Researcher: The target is the large ribosomal subunit protein uL24 from Bifidobacterium longum. Its sequence is: MAAKIKSGDLVKVIRGKDRGKEGTVKQVLSNDRLIVEGVQIVKKHVRATQQGQQAGIVSTEAPIHRSNVMVIDPETKQPTRVGITVKEEARDGKVKTVRVRVAKKSGKELA

The starting design is a minibinder of 87 residues: SLDEEMLRLTNEMVNAAIAGTLTDEQVNKVLDALEKVKGFSKMDYFDDHYDIVMERKGISPKEQEEIFDIILDPIVEVMDEREAAAQ

A model of the two together, with the target as the first chain:
Amino acid sequence: MAAKIKSGDLVKVIRGKDRGKEGTVKQVLSNDRLIVEGVQIVKKHVRATQQGQQAGIVSTEAPIHRSNVMVIDPETKQPTRVGITVKEEARDGKVKTVRVRVAKKSGKELA
Amino acid sequence: SLDEEMLRLTNEMVNAAIAGTLTDEQVNKVLDALEKVKGFSKMDYFDDHYDIVMERKGISPKEQEEIFDIILDPIVEVMDEREAAAQ
């Protein structure tokens, strides 16, 4: 199965405490969890282990389950399902089939 | 096979959603099958099987998205309940 959510995707939180928030996926984790910018903010105690680092309490993003988000269709600006399609791409002087993601609401290719 | 089981369960759930009779039992059966998925996203697996079911039924793209919106909320709600119970 091809991955449907990738780092860099804009997503909307569709359930839970942060429902309605939008953010960019910072990291995709292996257990169906994501780190999304500005979502699931928790406070952590950090020590000044590097020069210039702020010691004390900082806010950072905790993982959320991917079922809590949907990718935002860049054309319609609405949450969308993501489909996989196949297209040909020239690479290394050869035509290869590649799998690309598309936003189901608009049919537009996602990066 | 898991693929055949998922297609059957998804088809039943979609039929119930169209009829307005979707139950938590039907949603739980789909989620039980999804728990068997390894090595990739459970939601991506569901989406792919949903697409196969919709293609077989000949349902228009617009209607496919409307039906998906109906089934998503119950799925998410039951997933939330399962996560809470596991704590």

Where does it sit on the target?

Modeller: Mainly through helices 3 and 4, it covers a positively charged surface that includes the target's Lys4, Arg15, Arg66, Arg81 and Lys104. All structures and binding effects here are computed predictions, with no measurements behind them.

Researcher: What does alanine in place of the binder's Asp73 do?

Modeller: The predicted effect is neutral. Neither side chain at this helix 4 position keeps a steady contact with the target, and the start remains the working design.

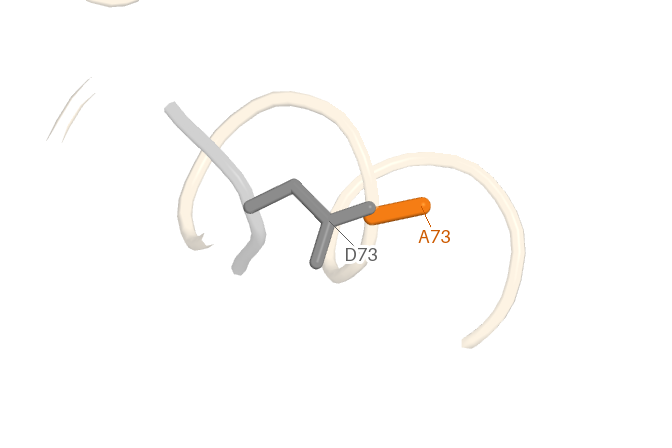
Alanine (orange) in place of Asp73 (gray), with no target residue, otherwise blue, close enough to draw. Each close-up shows one of several predicted models, with close polar atoms joined by dashes; some don't hold up in repeat predictions, and the text doesn't count them.

Researcher: And lysine in place of Arg56, in helix 3?

Modeller: No real change is expected, so the swap is not kept. Both residues are positive, and neither engages the target consistently.

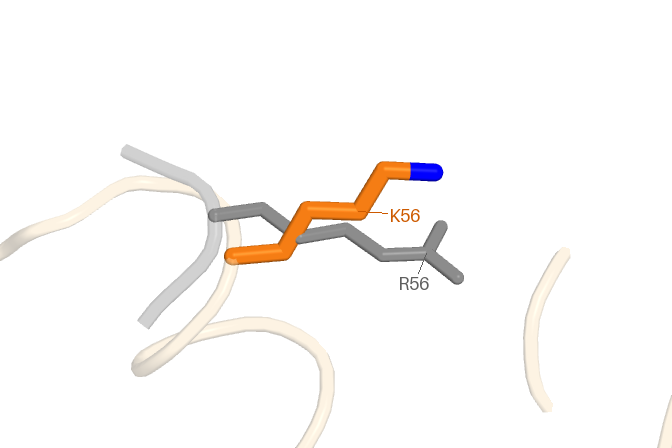
Lysine in place of Arg56, with no target residue near enough to show.

Researcher: What about glutamate in place of Asp47, in the same helix?

Modeller: That is expected to help, and this mutant becomes the working design. Aspartate forms a salt bridge with the target's Lys4, whereas glutamate pairs with Arg66 and Arg81. Its extra methylene probably brings the charge within reach of those arginines.

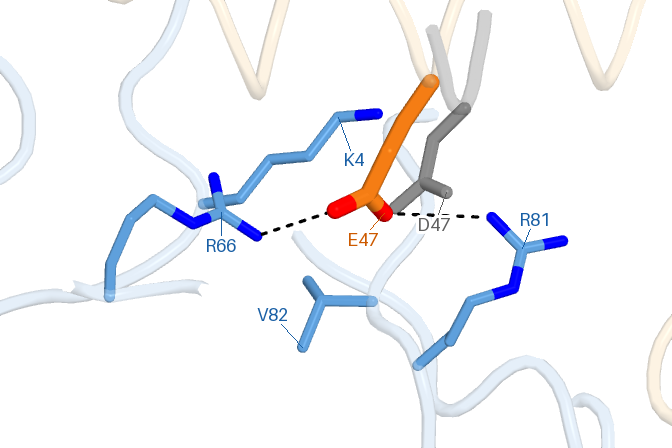
Glutamate in place of Asp47, with target Lys4, Arg66, Arg81 and Val82.

Researcher: How does lysine in place of Glu77 compare with that design?

Modeller: The prediction is essentially unchanged, and Glu77 stays. This helix 4 position has no lasting target contact with either charge.

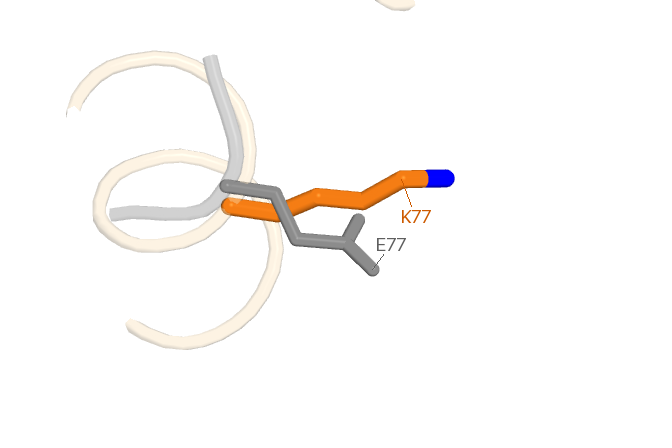
Lysine in place of Glu77, with no target residue within drawing range.

Researcher: What happens with methionine in place of Glu47?

Modeller: The predicted effect is strongly negative. The mutant cannot be placed reliably on the target, so its contacts are unknown. An uncharged side chain cannot keep the salt bridges to the target's Arg66 and Arg81, which is the likely cause.

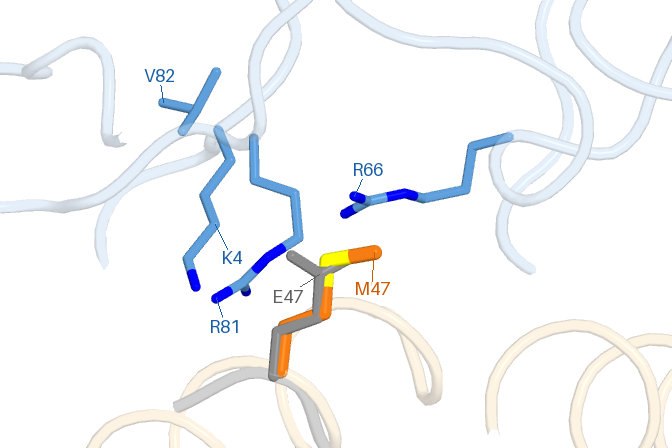
Methionine in place of Glu47, overlaid on the earlier pose, with target Lys4, Arg66 and Arg81.

Researcher: And isoleucine in place of Glu47?

Modeller: It too is expected to hurt badly, and again no trustworthy arrangement emerges. A branched hydrocarbon seems a poor substitute for an acid facing the target's arginines.

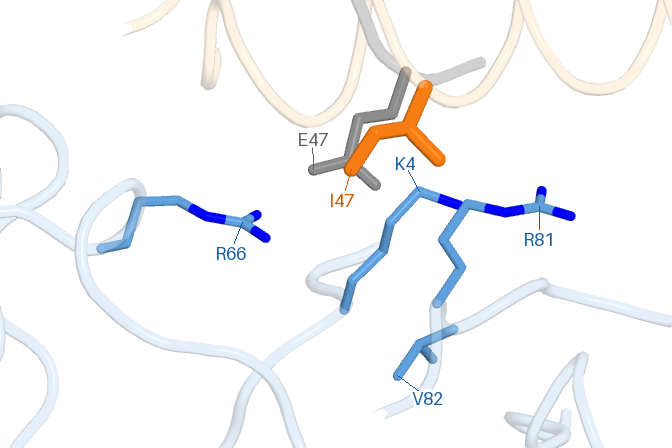
Isoleucine in place of Glu47, with target Lys4, Arg66 and Arg81.

Researcher: What about alanine in place of Leu72, in helix 4?

Modeller: The predicted effect is negative. In the working design leucine only grazes the target's Ser67, and alanine has no stable contact. So faint a touch does not readily explain the loss.

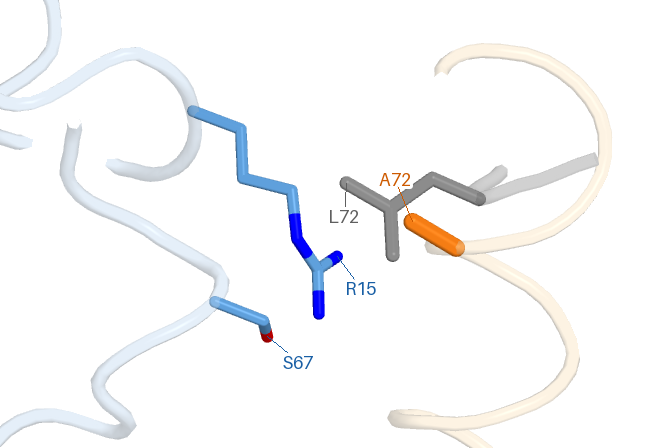
Alanine in place of Leu72, with target Arg15 and Ser67.

Researcher: Isoleucine in place of Glu65, also in helix 4?

Modeller: That swap is expected to hurt greatly. Glutamate forms a salt bridge with the target's Arg81, while isoleucine finds no steady partner, suggesting that the charge pair matters.

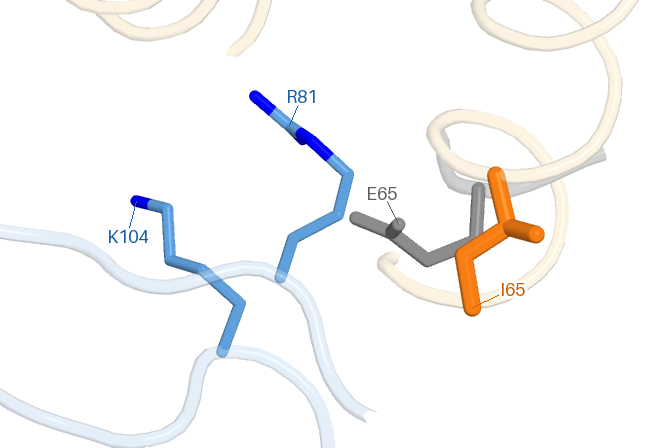
Isoleucine in place of Glu65, with target Arg81 and Lys104.

Researcher: How does serine in place of Asp48 fare, in helix 3?

Modeller: It is expected to hurt. Both residues rest against the target's Met1, but the salt bridge to Lys4 becomes a hydrogen bond, probably a weaker link. The binder's Val76 also loses its packing against target Arg15.

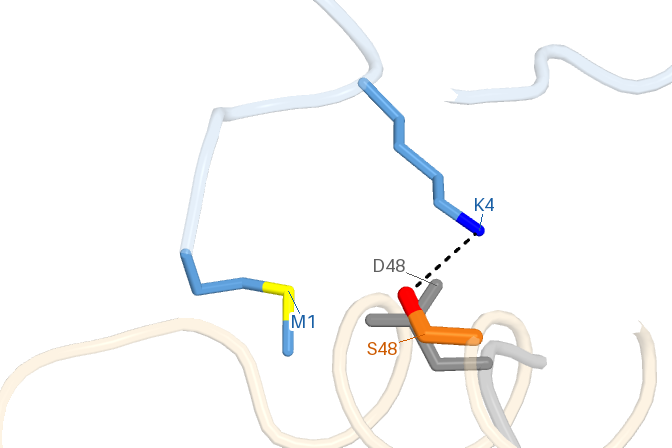
Serine in place of Asp48, with target Met1 and Lys4.

Researcher: And glycine in place of Met79?

Modeller: Here the predicted effect is negative. Methionine lies against the target's His65, and glycine loses that contact. Its flexibility may also loosen helix 4.

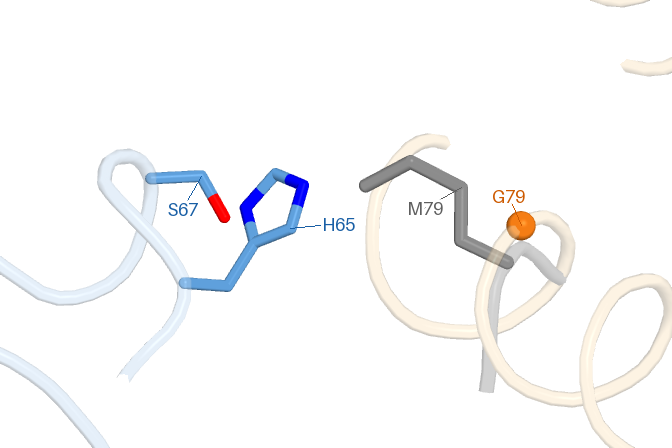
Glycine in place of Met79, with target His65 and Ser67.

Researcher: What does arginine in place of Glu47 do?

Modeller: A large negative effect is predicted, with no dependable placement on the target. A positive side chain replaces the acid paired with the target's Arg66 and Arg81, so repulsion plausibly adds to the loss of those bridges.

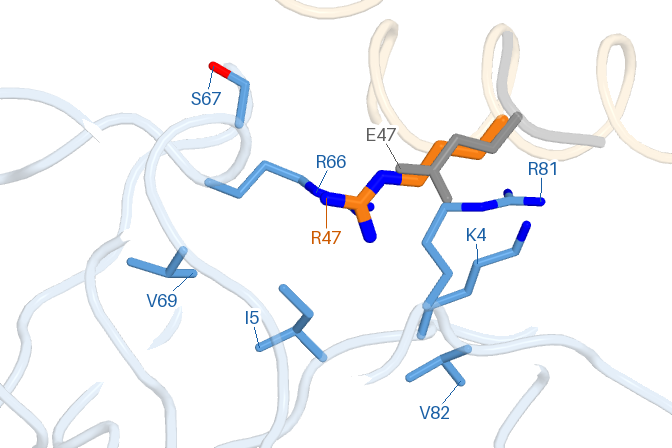
Arginine in place of Glu47, overlaid on the earlier pose, with target residues including Lys4, Arg66 and Arg81.

Researcher: What about asparagine in place of Val76, in helix 4?

Modeller: The predicted effect is strongly positive. Like valine, asparagine leans on the target's Arg15, but it adds a hydrogen bond to Ser67. An amide appears to suit this polar patch better than a hydrocarbon. The working design now carries both Glu47 and Asn76.

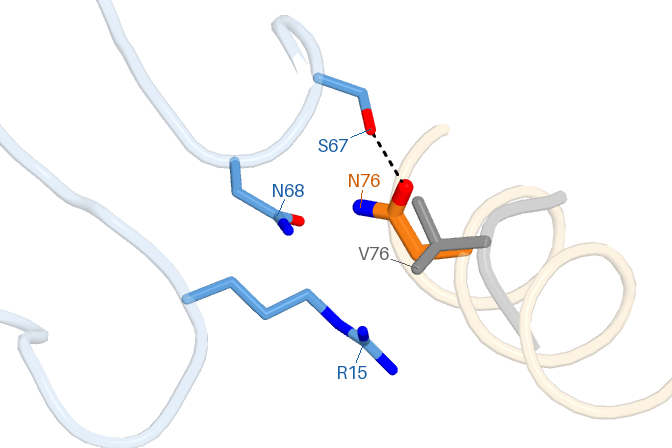
Asparagine in place of Val76, with target Arg15, Ser67 and Asn68.

Researcher: How does aspartate in place of Glu65 compare with that?

Modeller: It is expected to hurt a great deal. The salt bridge to the target's Arg81 gives way to glancing contact with Arg81 and Lys105. The charge is the same, so the shorter reach is probably responsible.

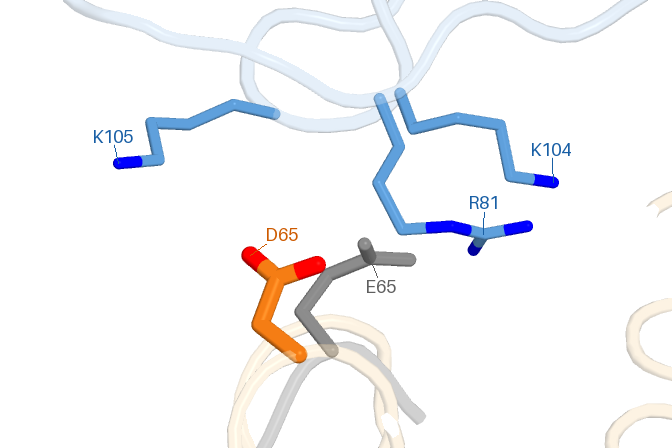
Aspartate in place of Glu65, with target Arg81, Lys104 and Lys105.

Researcher: And isoleucine in place of Phe68, in helix 4?

Modeller: The predicted effect is sharply negative, although both residues sit against the target's Arg81. A flat aromatic ring may match arginine's flat, charged end better than a branched chain does. Elsewhere, the salt bridge to target Arg15 moves from the binder's Asp80 to Asp73.

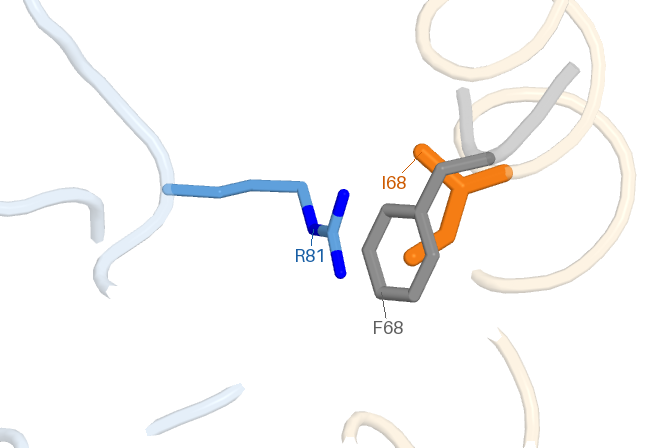
Isoleucine in place of Phe68, with target Arg81.

Researcher: What happens with aspartate in place of Ser41, in the loop before helix 3?

Modeller: That is expected to hurt. The position's hydrogen bond switches from the target's Asp32 to His65 and the binder shifts, perhaps because the acids repel. Binder Lys42 and Met43 lose their hold on Asp32 too. New contacts, including a salt bridge from binder Asp69 to target Lys105, apparently do not compensate.

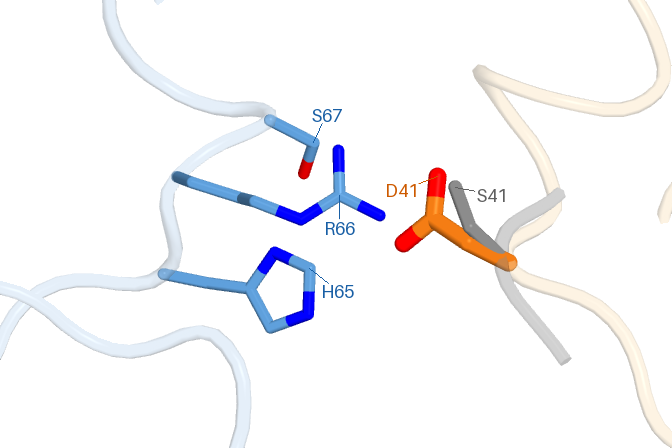
Aspartate in place of Ser41, with the old binder overlaid on the new pose beside target His65, Arg66 and Ser67.

Researcher: Tyrosine in place of Met43, in helix 3?

Modeller: Its predicted effect is negative. Tyrosine keeps the backbone hydrogen bond to the target's Asp32 and the packing against Asp32 and Arg66, but trades His65 for Ser67. Binder Glu47 gains a salt bridge to target Lys4. A rigid ring may fit here less well than flexible methionine.

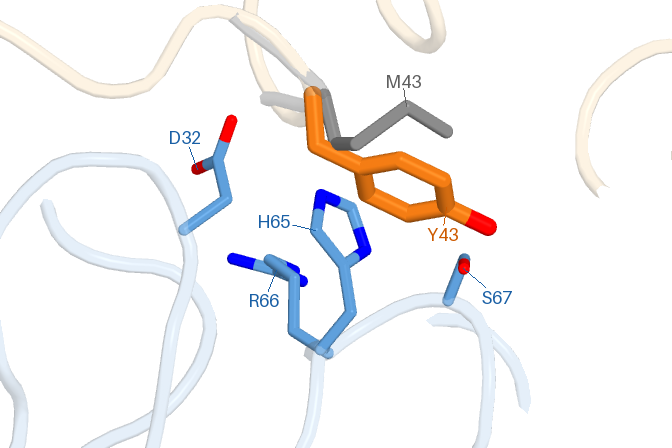
Tyrosine in place of Met43, with target Asp32, His65, Arg66 and Ser67.

Researcher: And histidine in place of Met43?

Modeller: This swap is expected to hurt severely. Histidine also keeps the backbone bond and trades the target's His65 for Ser67, but it loses the packing against Asp32 as well, which may explain the larger cost. Added contacts from binder Glu47 to target Lys4 and binder Glu65 to target Arg81 do not rescue it.

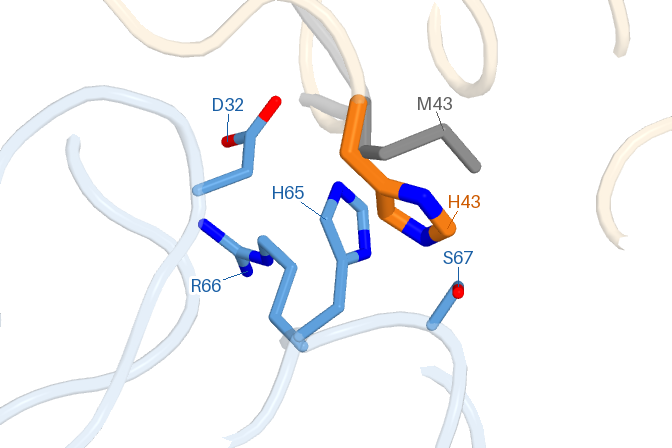
Histidine in place of Met43, with target Asp32, His65, Arg66 and Ser67.

Researcher: What about tyrosine in place of Lys42, in helix 3?

Modeller: A strongly negative effect is predicted. Lysine's backbone forms a hydrogen bond with the target's Asp32, whereas tyrosine holds no steady contact. Since that bond does not use the side chain, the ring may act indirectly, by disturbing how this segment sits.

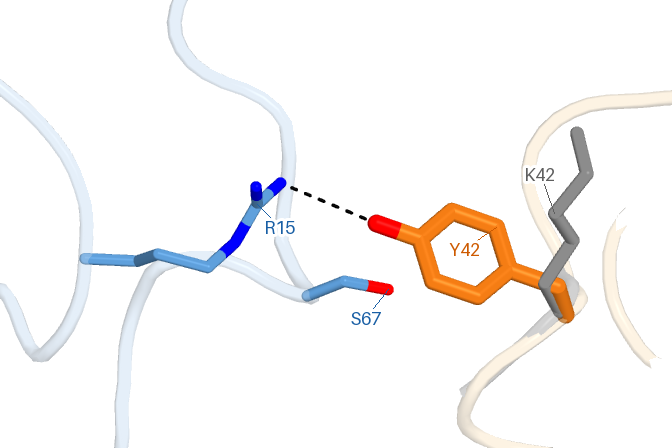
Tyrosine in place of Lys42, with the old binder overlaid on the new pose beside target Arg15 and Ser67.

Researcher: Which design comes out best overall?

Modeller: The one with glutamate in place of Asp47 and asparagine in place of Val76. It is predicted to be far better than the start, and its interface is modelled with confidence. Its sequence is: SLDEEMLRLTNEMVNAAIAGTLTDEQVNKVLDALEKVKGFSKMDYFEDHYDIVMERKGISPKEQEEIFDIILDPINEVMDEREAAAQ

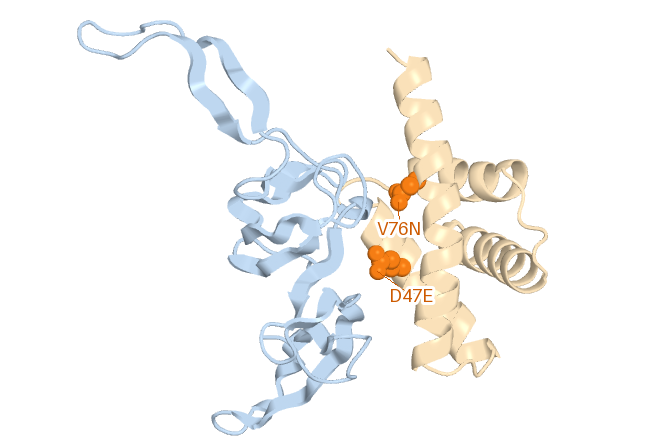
The whole final complex, with the target pale blue, the binder pale orange, and the binder's Glu47 and Asn76 as orange spheres.

Researcher: So what does this target want from a binder?

Modeller: The predictions favor acids that can reach its basic residues. Glutamate suits binder position 47, facing target Arg66 and Arg81, and position 65, facing Arg81. Aspartate suits position 48, facing Lys4. The binder's Asp44, Asp51, Asp80 and Glu83 form further salt bridges, though no swap tests them.

Around those charges, they favor asparagine at binder position 76 for its hydrogen bond to target Ser67, phenylalanine at 68 against Arg81, and methionines at 43 and 79 against His65. The binder's Ser41 and the backbone of Lys42 and Met43 should stay bonded to target Asp32.

In the binder, they argue against shortening or neutralizing the acids at 47 and 65, reversing the charge at 47, putting an acid at 41 or rings at 42 and 43, and trimming Leu72 or Met79. The swaps at 56, 73 and 77, which make no steady target contact, are expected to matter little.